Antibody designs against an Actinomadura acyl carrier protein

Target, the acyl carrier protein: MDGGQAHKLVAQAIERLTPDVDLGTLDDQADLRDELALDSIDFLVFVDMIGKQVGHLIQEYDYPVLTTVGGCVDYLQEQGSGSYVHTWS

Starting antibody Fv, numbered sequentially along each chain: VH: QVQLQQSGAELVRAGSSVKMSCKASGYTGSLDIYNWVKQRPGQGLEWIGYIVEYDGEPSYNEKFKGKTTLTVDRSSSTAYMQLRSLTSEDAAVYFCARNSFTQGEGYSEYTISWGQGTTLTVSS VL: DIQMTQTTSSLSASLGDRVTISCRASQDVKGRLNWYQQKPDGTVKLLIYYVDLLHSGVPSRFSGSGSGTDYSLTISNLEHEDIATYFCQQRLSGLITFGGGTKLEIK

Structure prediction before any mutation:
């Protein structure tokens, strides 16, 4: 999917978890857990929401990529393909 | 499928301590979270705390701070709960519950798996 | 602390009925609400997470709804296997509390 569609899907998931947050002020590289005050359970639910949007298995090694808006957008554009796998040993 | 096996029933003298275990089998992840829940006979469920497997950082219900210590052994996928200074009020069934993704055909899904419970009896 | 109240402690219904179990929070829990089933043998299972997301393997006759402080679990077409106690649970801001439970019996 293109970057605009990916950003929209990420924004929808964030809005469901934190409806009072102004998404236009989020730094794409800021940690979503810190910026949105997500606890560990919130983050797992967020990952689940992203996975349901793409209908793909989200691998554990991709979870750190999903901690930022930019990472989520990149993941959705690549559909979990290769570009972030090599940053993990 | 993730399954949780808790340690067996305990009969322990008042004033002493007990340590229970909760072993996960099947797929386990680094972001998995182990919760502990107390249920006294005929009563509802009371959350004790949780611990994140990746970093071993616990979070406690304020009521149980000082009573409990939560730890996790990532290498064996086993969470532990220690209760200290036991009294009759501690006699209960203790559940572990693990937040994780299930390994499914073609996708991951969020789940919370519950162990079978460990019955604690406290003798005077 | 956020208190969760299930005002109906027990409920009796017939096979095939539709029942609704209510759960009220002392403050807005912002959708951080789950439902659990505890069978008479003590085993506990997740039914619904985040208000209305049905867990895999749970029959579609279970559904959740609500927002803010008021939430409901609906069970349609009751079957014998639905004899259980049902708990709501909130987890806003890392604090977890359970409702007192609603025991469902089938007459």
């Amino acid at each position: 999917m293109d970057g605009g569609q990916a950003h929209k899907l990420v924004a929808q998931a964030i809005e469901r978890l934190t409806p009072d947050v102004d998404l236009g002020t989020l730094d794409d590289q800021a940690d979503l857990r810190d910026e949105l005050a997500l606890d560990s359970i919130d983050f797992l639910v967020f990952v689940d929401m992203i996975g349901k949007q793409v209908g793909h298995l989200i691998q554990e090694y991709d979870y750190p990529v999903l901690t930022t808006v930019g990472g989520c957008v990149d993941y959705l554009q690549e559909q979990g393909s290769g570009s972030y796998v090599h940053t993990w040993s | 499928q993730v399954q949780l096996q808790q340690s067996g029933a305990e009969l322990v003298r008042a004033g002493s301590s007990v340590k229970m275990s909760c072993k996960a089998s099947g797929y386990t992840g680094s972001l998995d979270i182990y919760n502990w829940v107390k249920q006294r006979p005929g009563q509802g469920l009371e959350w004790i705390g949780y611990i994140v497997e990746y970093d071993g950082e616990p979070s406690y219900n304020e009521k149980f701070k000082g009573k409990t210590t939560l730890t996790v052994d990532r290498s064996s996928s086993t969470a532990y709960m220690q209760l200290r200074s036991l009294t009759s009020e501690d006699a209960a069934v203790y559940f572990c519950a693990r937040n994780s993704f299930t390994q499914g055909e073609g996708y991951s899904e969020y789940t919370i798996s519950w162990g079978q419970g460990t019955t604690l009896t406290v003798s005077s | 602390d956020i208190q969760m109240t299930q005002t109906t402690s027990s409920l009796s219904a017939s096979l095939g009925d539709r029942v609704t179990i209510s759960c009220r929070a002392s403050q807005d829990v912002k959708g951080r609400l789950n439902w659990y089933q505890q069978k008479p043998d003590g085993t506990v299972k997740l039914l619904i997470y985040y208000v209305d997301l049905l867990h895999s393997g749970v029959p579609s006759r279970f559904s959740g709804s609500g927002s803010g402080t008021d939430y409901s679990l609906t069970i349609s077409n009751l079957e014998h296997e639905d004899i259980a106690t049902y708990f709501c649970q909130q987890r806003l801001s890392g604090l977890i509390t359970f409702g007192g439970g609603t025991k469902l019996e089938i007459k």

All structures and outcomes below come from a structural model and are predictions that no experiment has verified.

1. Heavy-chain Y27K put a positive side chain in place of a CDR-H1 aromatic. The starting design had no reliable pose, so Tyr27 had no assignable contacts. The ranking was essentially unchanged. The pose remained uncertain, and the change was dropped.

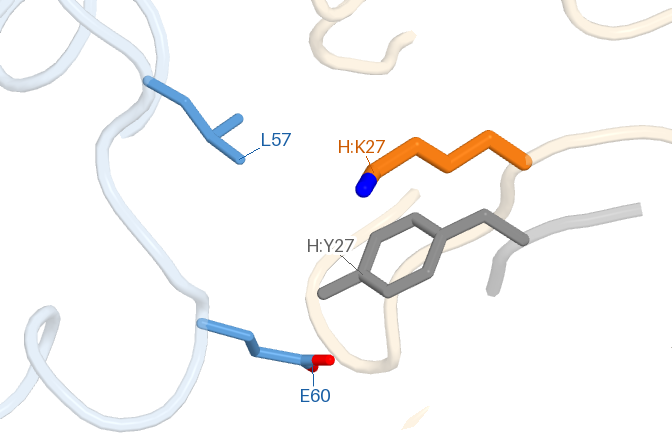
Heavy-chain Y27K with target Leu57 and Glu60, with the old side chain gray, the new one orange and target residues blue. In every panel, a dashed line is a polar contact in that particular model; only those that persist from model to model count as bonds in the text.

2. Light-chain D52K reversed the charge of a CDR-L2 residue whose partners were likewise unknown. This design ranked lower than the start and was set aside. It also lacked a dependable pose, so contacts could not explain the drop.

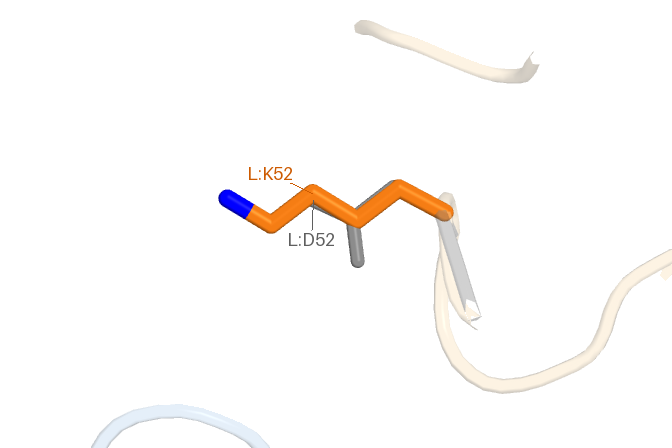
Light-chain D52K, with the old binder laid onto the new pose and no target residue close enough to draw.

3. Light-chain S93A removed the hydroxyl from a CDR-L3 serine with no established contacts. The design ranked about level with the start. Its placement on the target was still unresolved, and Ser93 stayed.

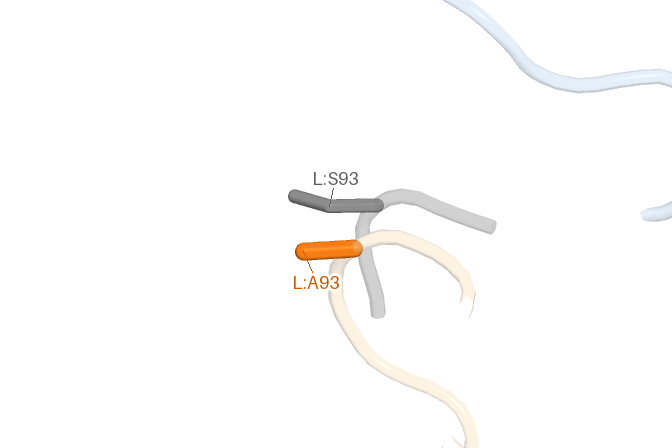
Light-chain S93A, with no target residue close enough to draw.

4. Heavy-chain F101L and E109T shrank a hydrophobic side chain and removed a negative charge in CDR-H3, where neither old residue had known partners. The design ranked far higher and became the best design so far, now with a credible pose. Leu101 nestled against target Leu44, Val47, Asp48 and Tyr63, while Thr109 hydrogen-bonded to target Asp48. Leucine may have fitted this largely nonpolar helical surface better, and a glutamate beside Asp48 would probably have been repelled. The two contributions could not be separated.

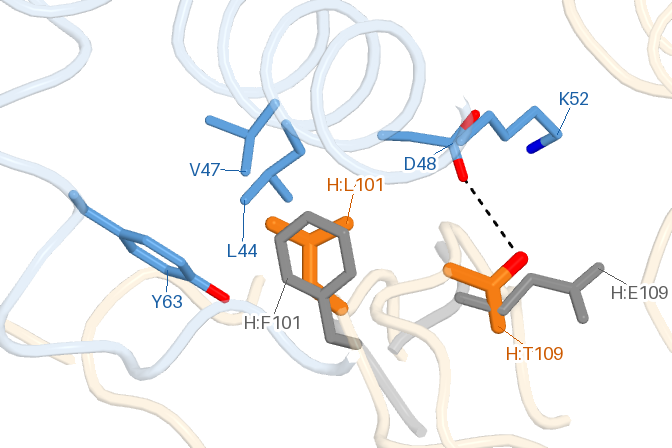
Heavy-chain F101L and E109T with target Leu44, Val47, Asp48, Lys52 and Tyr63.

5. Heavy-chain L31Y and Y107I came next. Leu31 in CDR-H1 had touched target Phe43, Leu44 and Tyr63, and Tyr107 in CDR-H3 had rested on target Gly55 and His56. The pair ranked higher, and both changes were kept. Tyr31 met Phe43, Glu60 and Tyr63, and its backbone hydrogen-bonded to Glu60. Ile107 retained both loop contacts, and heavy-chain Tyr50 reached target Ile41. An aromatic ring plausibly suited the two target aromatics, though neither change was tested alone.

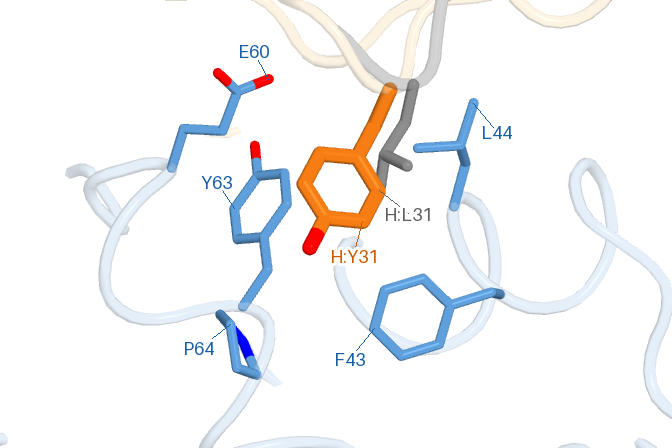
Heavy-chain L31Y with target Phe43, Leu44, Glu60, Tyr63 and Pro64.

6. Heavy-chain I107N and S108F altered adjacent CDR-H3 residues. Ile107 had lain against target Gly55 and His56, and Ser108 had hydrogen-bonded to the backbone of target Ile58. The result ranked lower than the best design so far. Asn107 found no stable partner, while Phe108 spread across target Gly51, Lys52, Gly55, His56 and Leu57 but could not make the serine's bond. The backbone bond from heavy-chain Gly106 to Leu57 vanished, as did the contacts of heavy-chain Leu101 with target Tyr63 and heavy-chain Tyr110 with target Ile41. The ring may have displaced the loop, although Asn107 could share the blame.

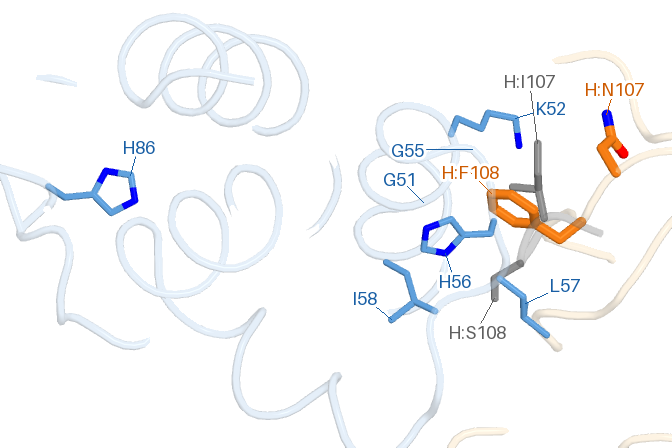
Heavy-chain S108F and I107N with target Gly51, Lys52 and Gly55 through Ile58.

7. Heavy-chain G106D was combined with light-chain Y50S. Gly106 had formed a backbone-to-backbone hydrogen bond with target Leu57. Tyr50 in CDR-L2 had covered target Arg16, Leu17, Val45 and Met49, hydrogen-bonding to the first two. The ranking hardly moved, and neither change was adopted. Asp106 preserved the Leu57 bond, which needs no particular side chain. Ser50 kept only its backbone bond to Arg16, and heavy-chain Tyr110 left target Ile41. The contacts did not explain why these losses cost so little.

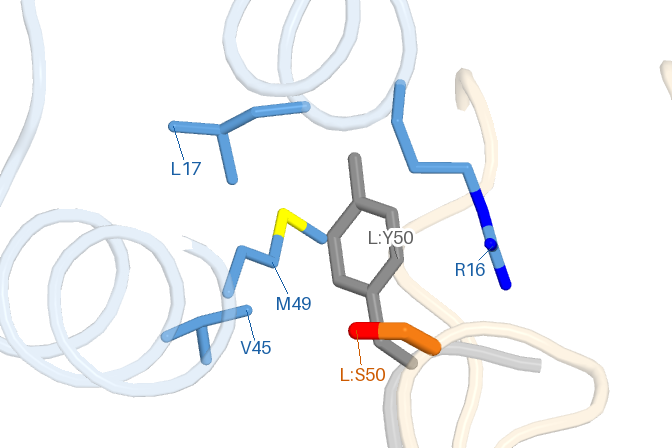
Light-chain Y50S with target Arg16, Leu17, Val45 and Met49.

8. Heavy-chain S30A and S108Y replaced two serines. Ser30 in CDR-H1 had bonded to target Glu60 through both backbone and side chain, and Ser108 to the target Ile58 backbone. This combination ranked lower and was discarded. Ala30 retained only the backbone bond. Tyr108 leaned on target His56 and Leu57 without bonding to Ile58, and heavy-chain Gly106, Ile107 and Tyr110 each lost a contact. A large ring at 108 again seemed to unsettle CDR-H3, but the missing Ser30 hydroxyl may also have mattered.

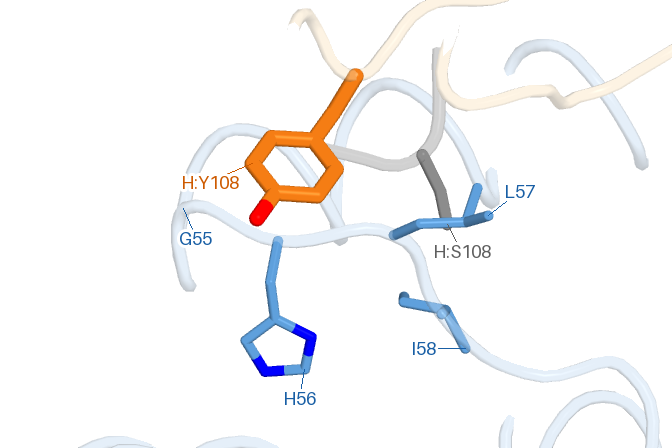
Heavy-chain S108Y with target Gly55, His56, Leu57 and Ile58.

9. Heavy-chain S108T added a methyl group to the serine that bonded to the target Ile58 backbone. The design ranked higher, making it the best design so far. Thr108 kept that hydrogen bond and also pressed against Ile58, although a salt bridge between light-chain Lys30 and target Asp20 was lost. Threonine probably helped by adding nonpolar contact while holding its hydroxyl at the same short reach.

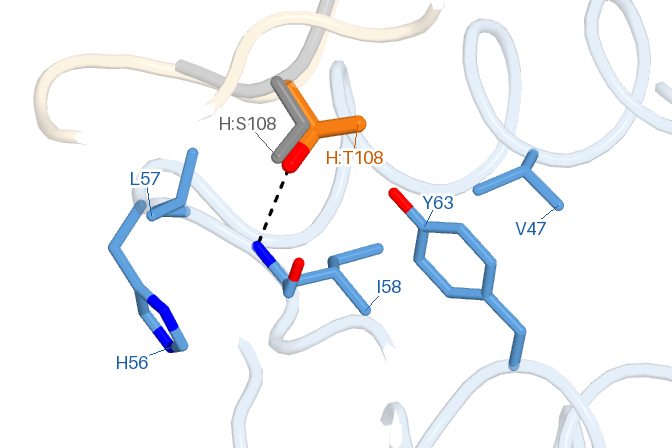
Heavy-chain S108T with target Val47, His56, Leu57, Ile58 and Tyr63.

10. Light-chain Y50S was tried alone on the Thr108 design. Tyr50 had touched target Arg16, Leu17, Val45 and Met49 and hydrogen-bonded to Arg16. There was no appreciable change in rank, and tyrosine was retained. Ser50 again held only the backbone bond to Arg16, while heavy-chain Ile33 gained contact with target Leu44. Despite its many neighbours, the ring appeared dispensable for predicted binding.

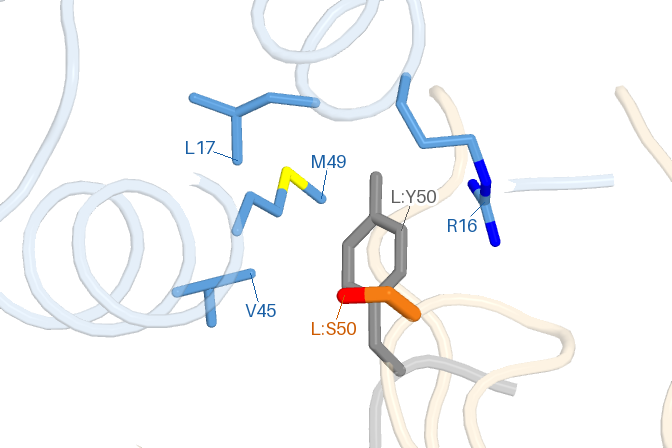
Light-chain Y50S with target Arg16, Leu17, Val45 and Met49.

11. Heavy-chain T108G was paired with light-chain D52Y. Thr108 had both bonded to and touched target Ile58, and Asp52 had formed a salt bridge with target Arg16. The design ranked far lower. Gly108 merely grazed the target, and Tyr52 had no lasting contact. Heavy-chain Leu101 and Gln103 lost target Tyr63, and heavy-chain Gly106 lost target Leu57. Heavy-chain Asp32 came close to the like-charged target Glu60, and new contacts from heavy-chain Tyr31 and Ile33 did not compensate. Removing two separate anchors probably caused the fall, in unknown shares. The salt bridge also suggested, in hindsight, why D52K had fared poorly.

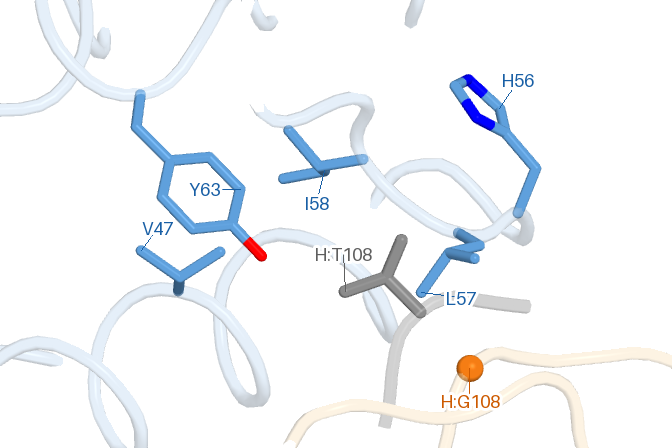
Heavy-chain T108G with target Val47, His56, Leu57, Ile58 and Tyr63.

12. Heavy-chain T108N offered an amide in place of the hydroxyl and methyl that had engaged target Ile58. It ranked lower, so threonine stayed. Asn108 still bonded to the Ile58 backbone, touched target Leu57 and Ile58, and added a hydrogen bond to target Tyr63. However, heavy-chain Gln103 lost its own bond to Tyr63, and heavy-chain Thr109 lost its bond to target Asp48. Accommodating the amide apparently came at its neighbours' expense, even though a few other contacts formed.

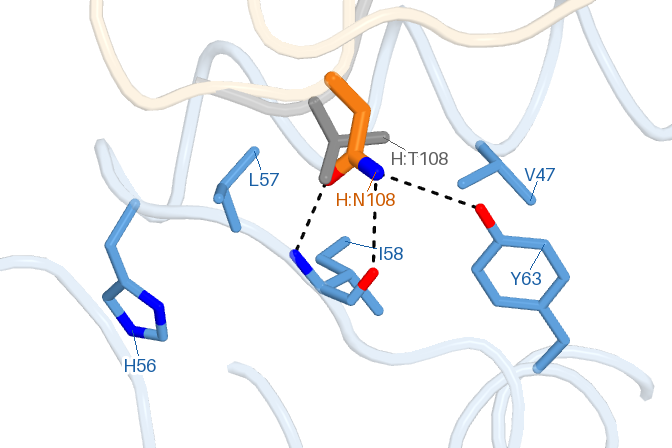
Heavy-chain T108N with target Val47, His56, Leu57, Ile58 and Tyr63.

13. Heavy-chain T108Q put a longer amide at the same site, where threonine had sat against target Ile58. This design ranked below the best design so far. Gln108 kept the bond to the Ile58 backbone but lay against target Gly51 and Leu57 instead. Heavy-chain Gly106, Ile107 and Thr109 lost target Leu57, Gly55 and Asp48, respectively, while new backbone bonds formed from heavy-chain Tyr31 and Gly104. The Ile58 bond was evidently not enough, and a compact side chain seemed necessary to keep the surrounding loop seated.

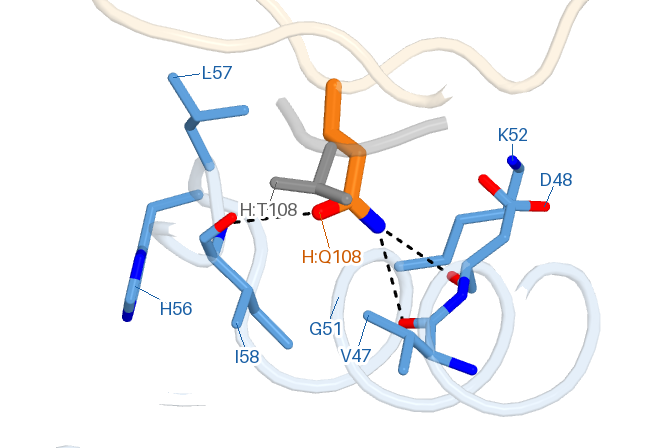
Heavy-chain T108Q with target Val47, Asp48, Gly51, Lys52, His56, Leu57 and Ile58.

14. Heavy-chain G29H and S30P modified CDR-H1, where Gly29 had only brushed target Glu60 and Ser30 had made two hydrogen bonds to it. The changes ranked lower and were not kept. His29 touched target Glu60 and Tyr63, Pro30 touched Glu60, and heavy-chain Tyr27 gained a bond to it. Both Ser30 bonds disappeared, however, along with the contact between heavy-chain Tyr31 and Glu60. Proline has neither a hydroxyl nor a backbone NH, a likely cause, though replacing the flexible glycine may have contributed.

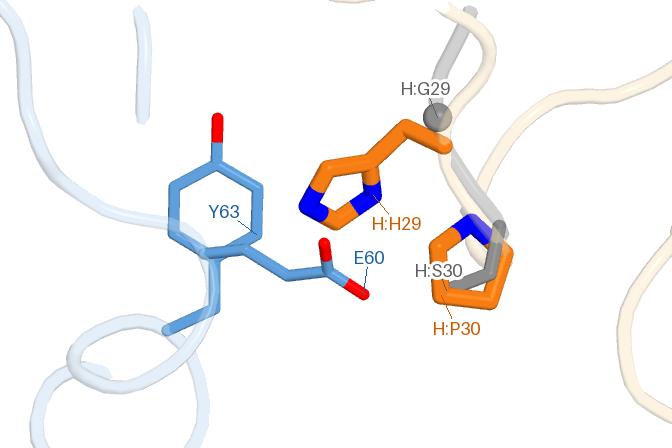
Heavy-chain G29H and S30P with target Glu60 and Tyr63.

15. Heavy-chain Y31K and light-chain R32K introduced two lysines. Tyr31 had contacted target Phe43, Glu60 and Tyr63. Arg32 in CDR-L1 had formed a salt bridge with target Asp42 and a hydrogen bond to the target Leu17 backbone. A lower ranking followed. Lys31 touched only Tyr63, and Lys32 kept the salt bridge but not the hydrogen bond. Light-chain Lys30 regained target Asp20, without rescuing the design. Lysine probably matched neither tyrosine's broad face nor arginine's ability to bond in several directions, but either loss could have dominated.

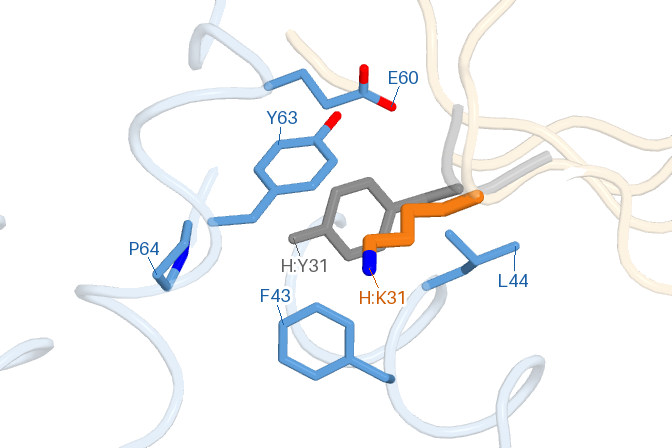
Heavy-chain Y31K with target Phe43, Leu44, Glu60, Tyr63 and Pro64.

16. Heavy-chain P58T and E105G changed a CDR-H2 proline with no persistent target contact and a CDR-H3 glutamate that just skimmed target Leu57. The design ranked about the same and was not carried forward. Neither new residue engaged the target any further. Heavy-chain Tyr31 and Glu57 gained bonds to target Glu60 and Ser40, respectively, while heavy-chain Tyr110 lost target Ile41. Both changed positions were probably too peripheral to matter much.

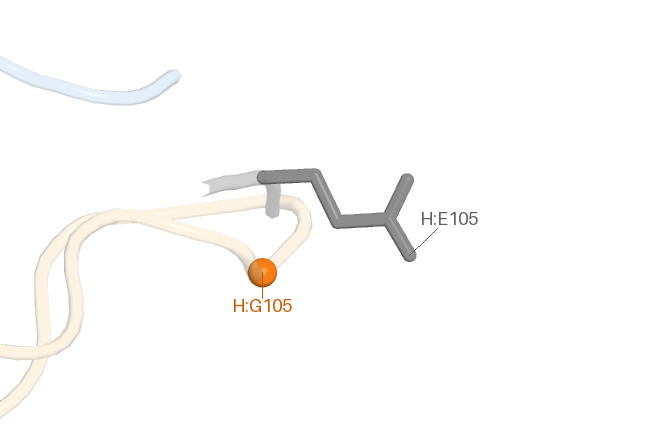
Heavy-chain E105G, with no target residue close enough to draw.

Design 9 was the best overall, carrying heavy-chain L31Y, F101L, Y107I, S108T and E109T with the light chain unchanged. It ranked far higher than the start and had a confidently predicted interface.

Final sequences: VH: QVQLQQSGAELVRAGSSVKMSCKASGYTGSYDIYNWVKQRPGQGLEWIGYIVEYDGEPSYNEKFKGKTTLTVDRSSSTAYMQLRSLTSEDAAVYFCARNSLTQGEGITTYTISWGQGTTLTVSS VL: DIQMTQTTSSLSASLGDRVTISCRASQDVKGRLNWYQQKPDGTVKLLIYYVDLLHSGVPSRFSGSGSGTDYSLTISNLEHEDIATYFCQQRLSGLITFGGGTKLEIK

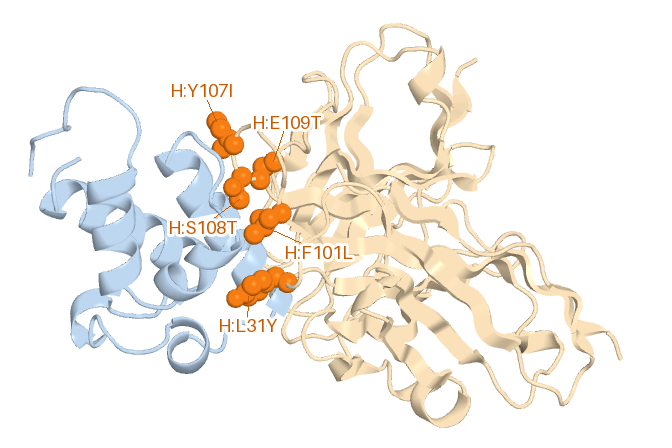
The final complex, with the target pale blue, the binder pale orange and side chains that differ from the start as orange spheres.

The predictions favored nonpolar side chains on the target helix spanning Ile41 to Asp48 and on nearby Tyr63, supplied by heavy-chain Tyr31, Ile33, Leu101 and Tyr110. Target Asp48 and Lys52 took neutral hydrogen-bonding partners, heavy-chain Thr109 and light-chain Tyr49. Along the target loop from Gly55 to Ile58, the model favored heavy-chain Ile107, a backbone bond from heavy-chain Gly106 and, most clearly, a compact threonine at heavy-chain 108. Heavy-chain Ser30 provided two bonds to target Glu60.

The light chain contributed complementary charges, with Arg32 facing target Asp42, Arg91 facing target Asp39 and Asp42, and Asp52 facing target Arg16. Light-chain 50 and heavy-chain 58, 105 and 106 appeared tolerant of the replacements tried.

The predictions argued against amides at heavy-chain 108. Less directly, because the changes came in pairs, they disfavored aromatics or glycine there, an acid at heavy-chain 109, loss of the heavy-chain Ser30 hydroxyl, lysine at heavy-chain 31 or light-chain 32, and loss of the light-chain Asp52 charge. Overall, they favored side chains that fitted without disturbing neighbouring bonds over larger ones that simply touched more of the target.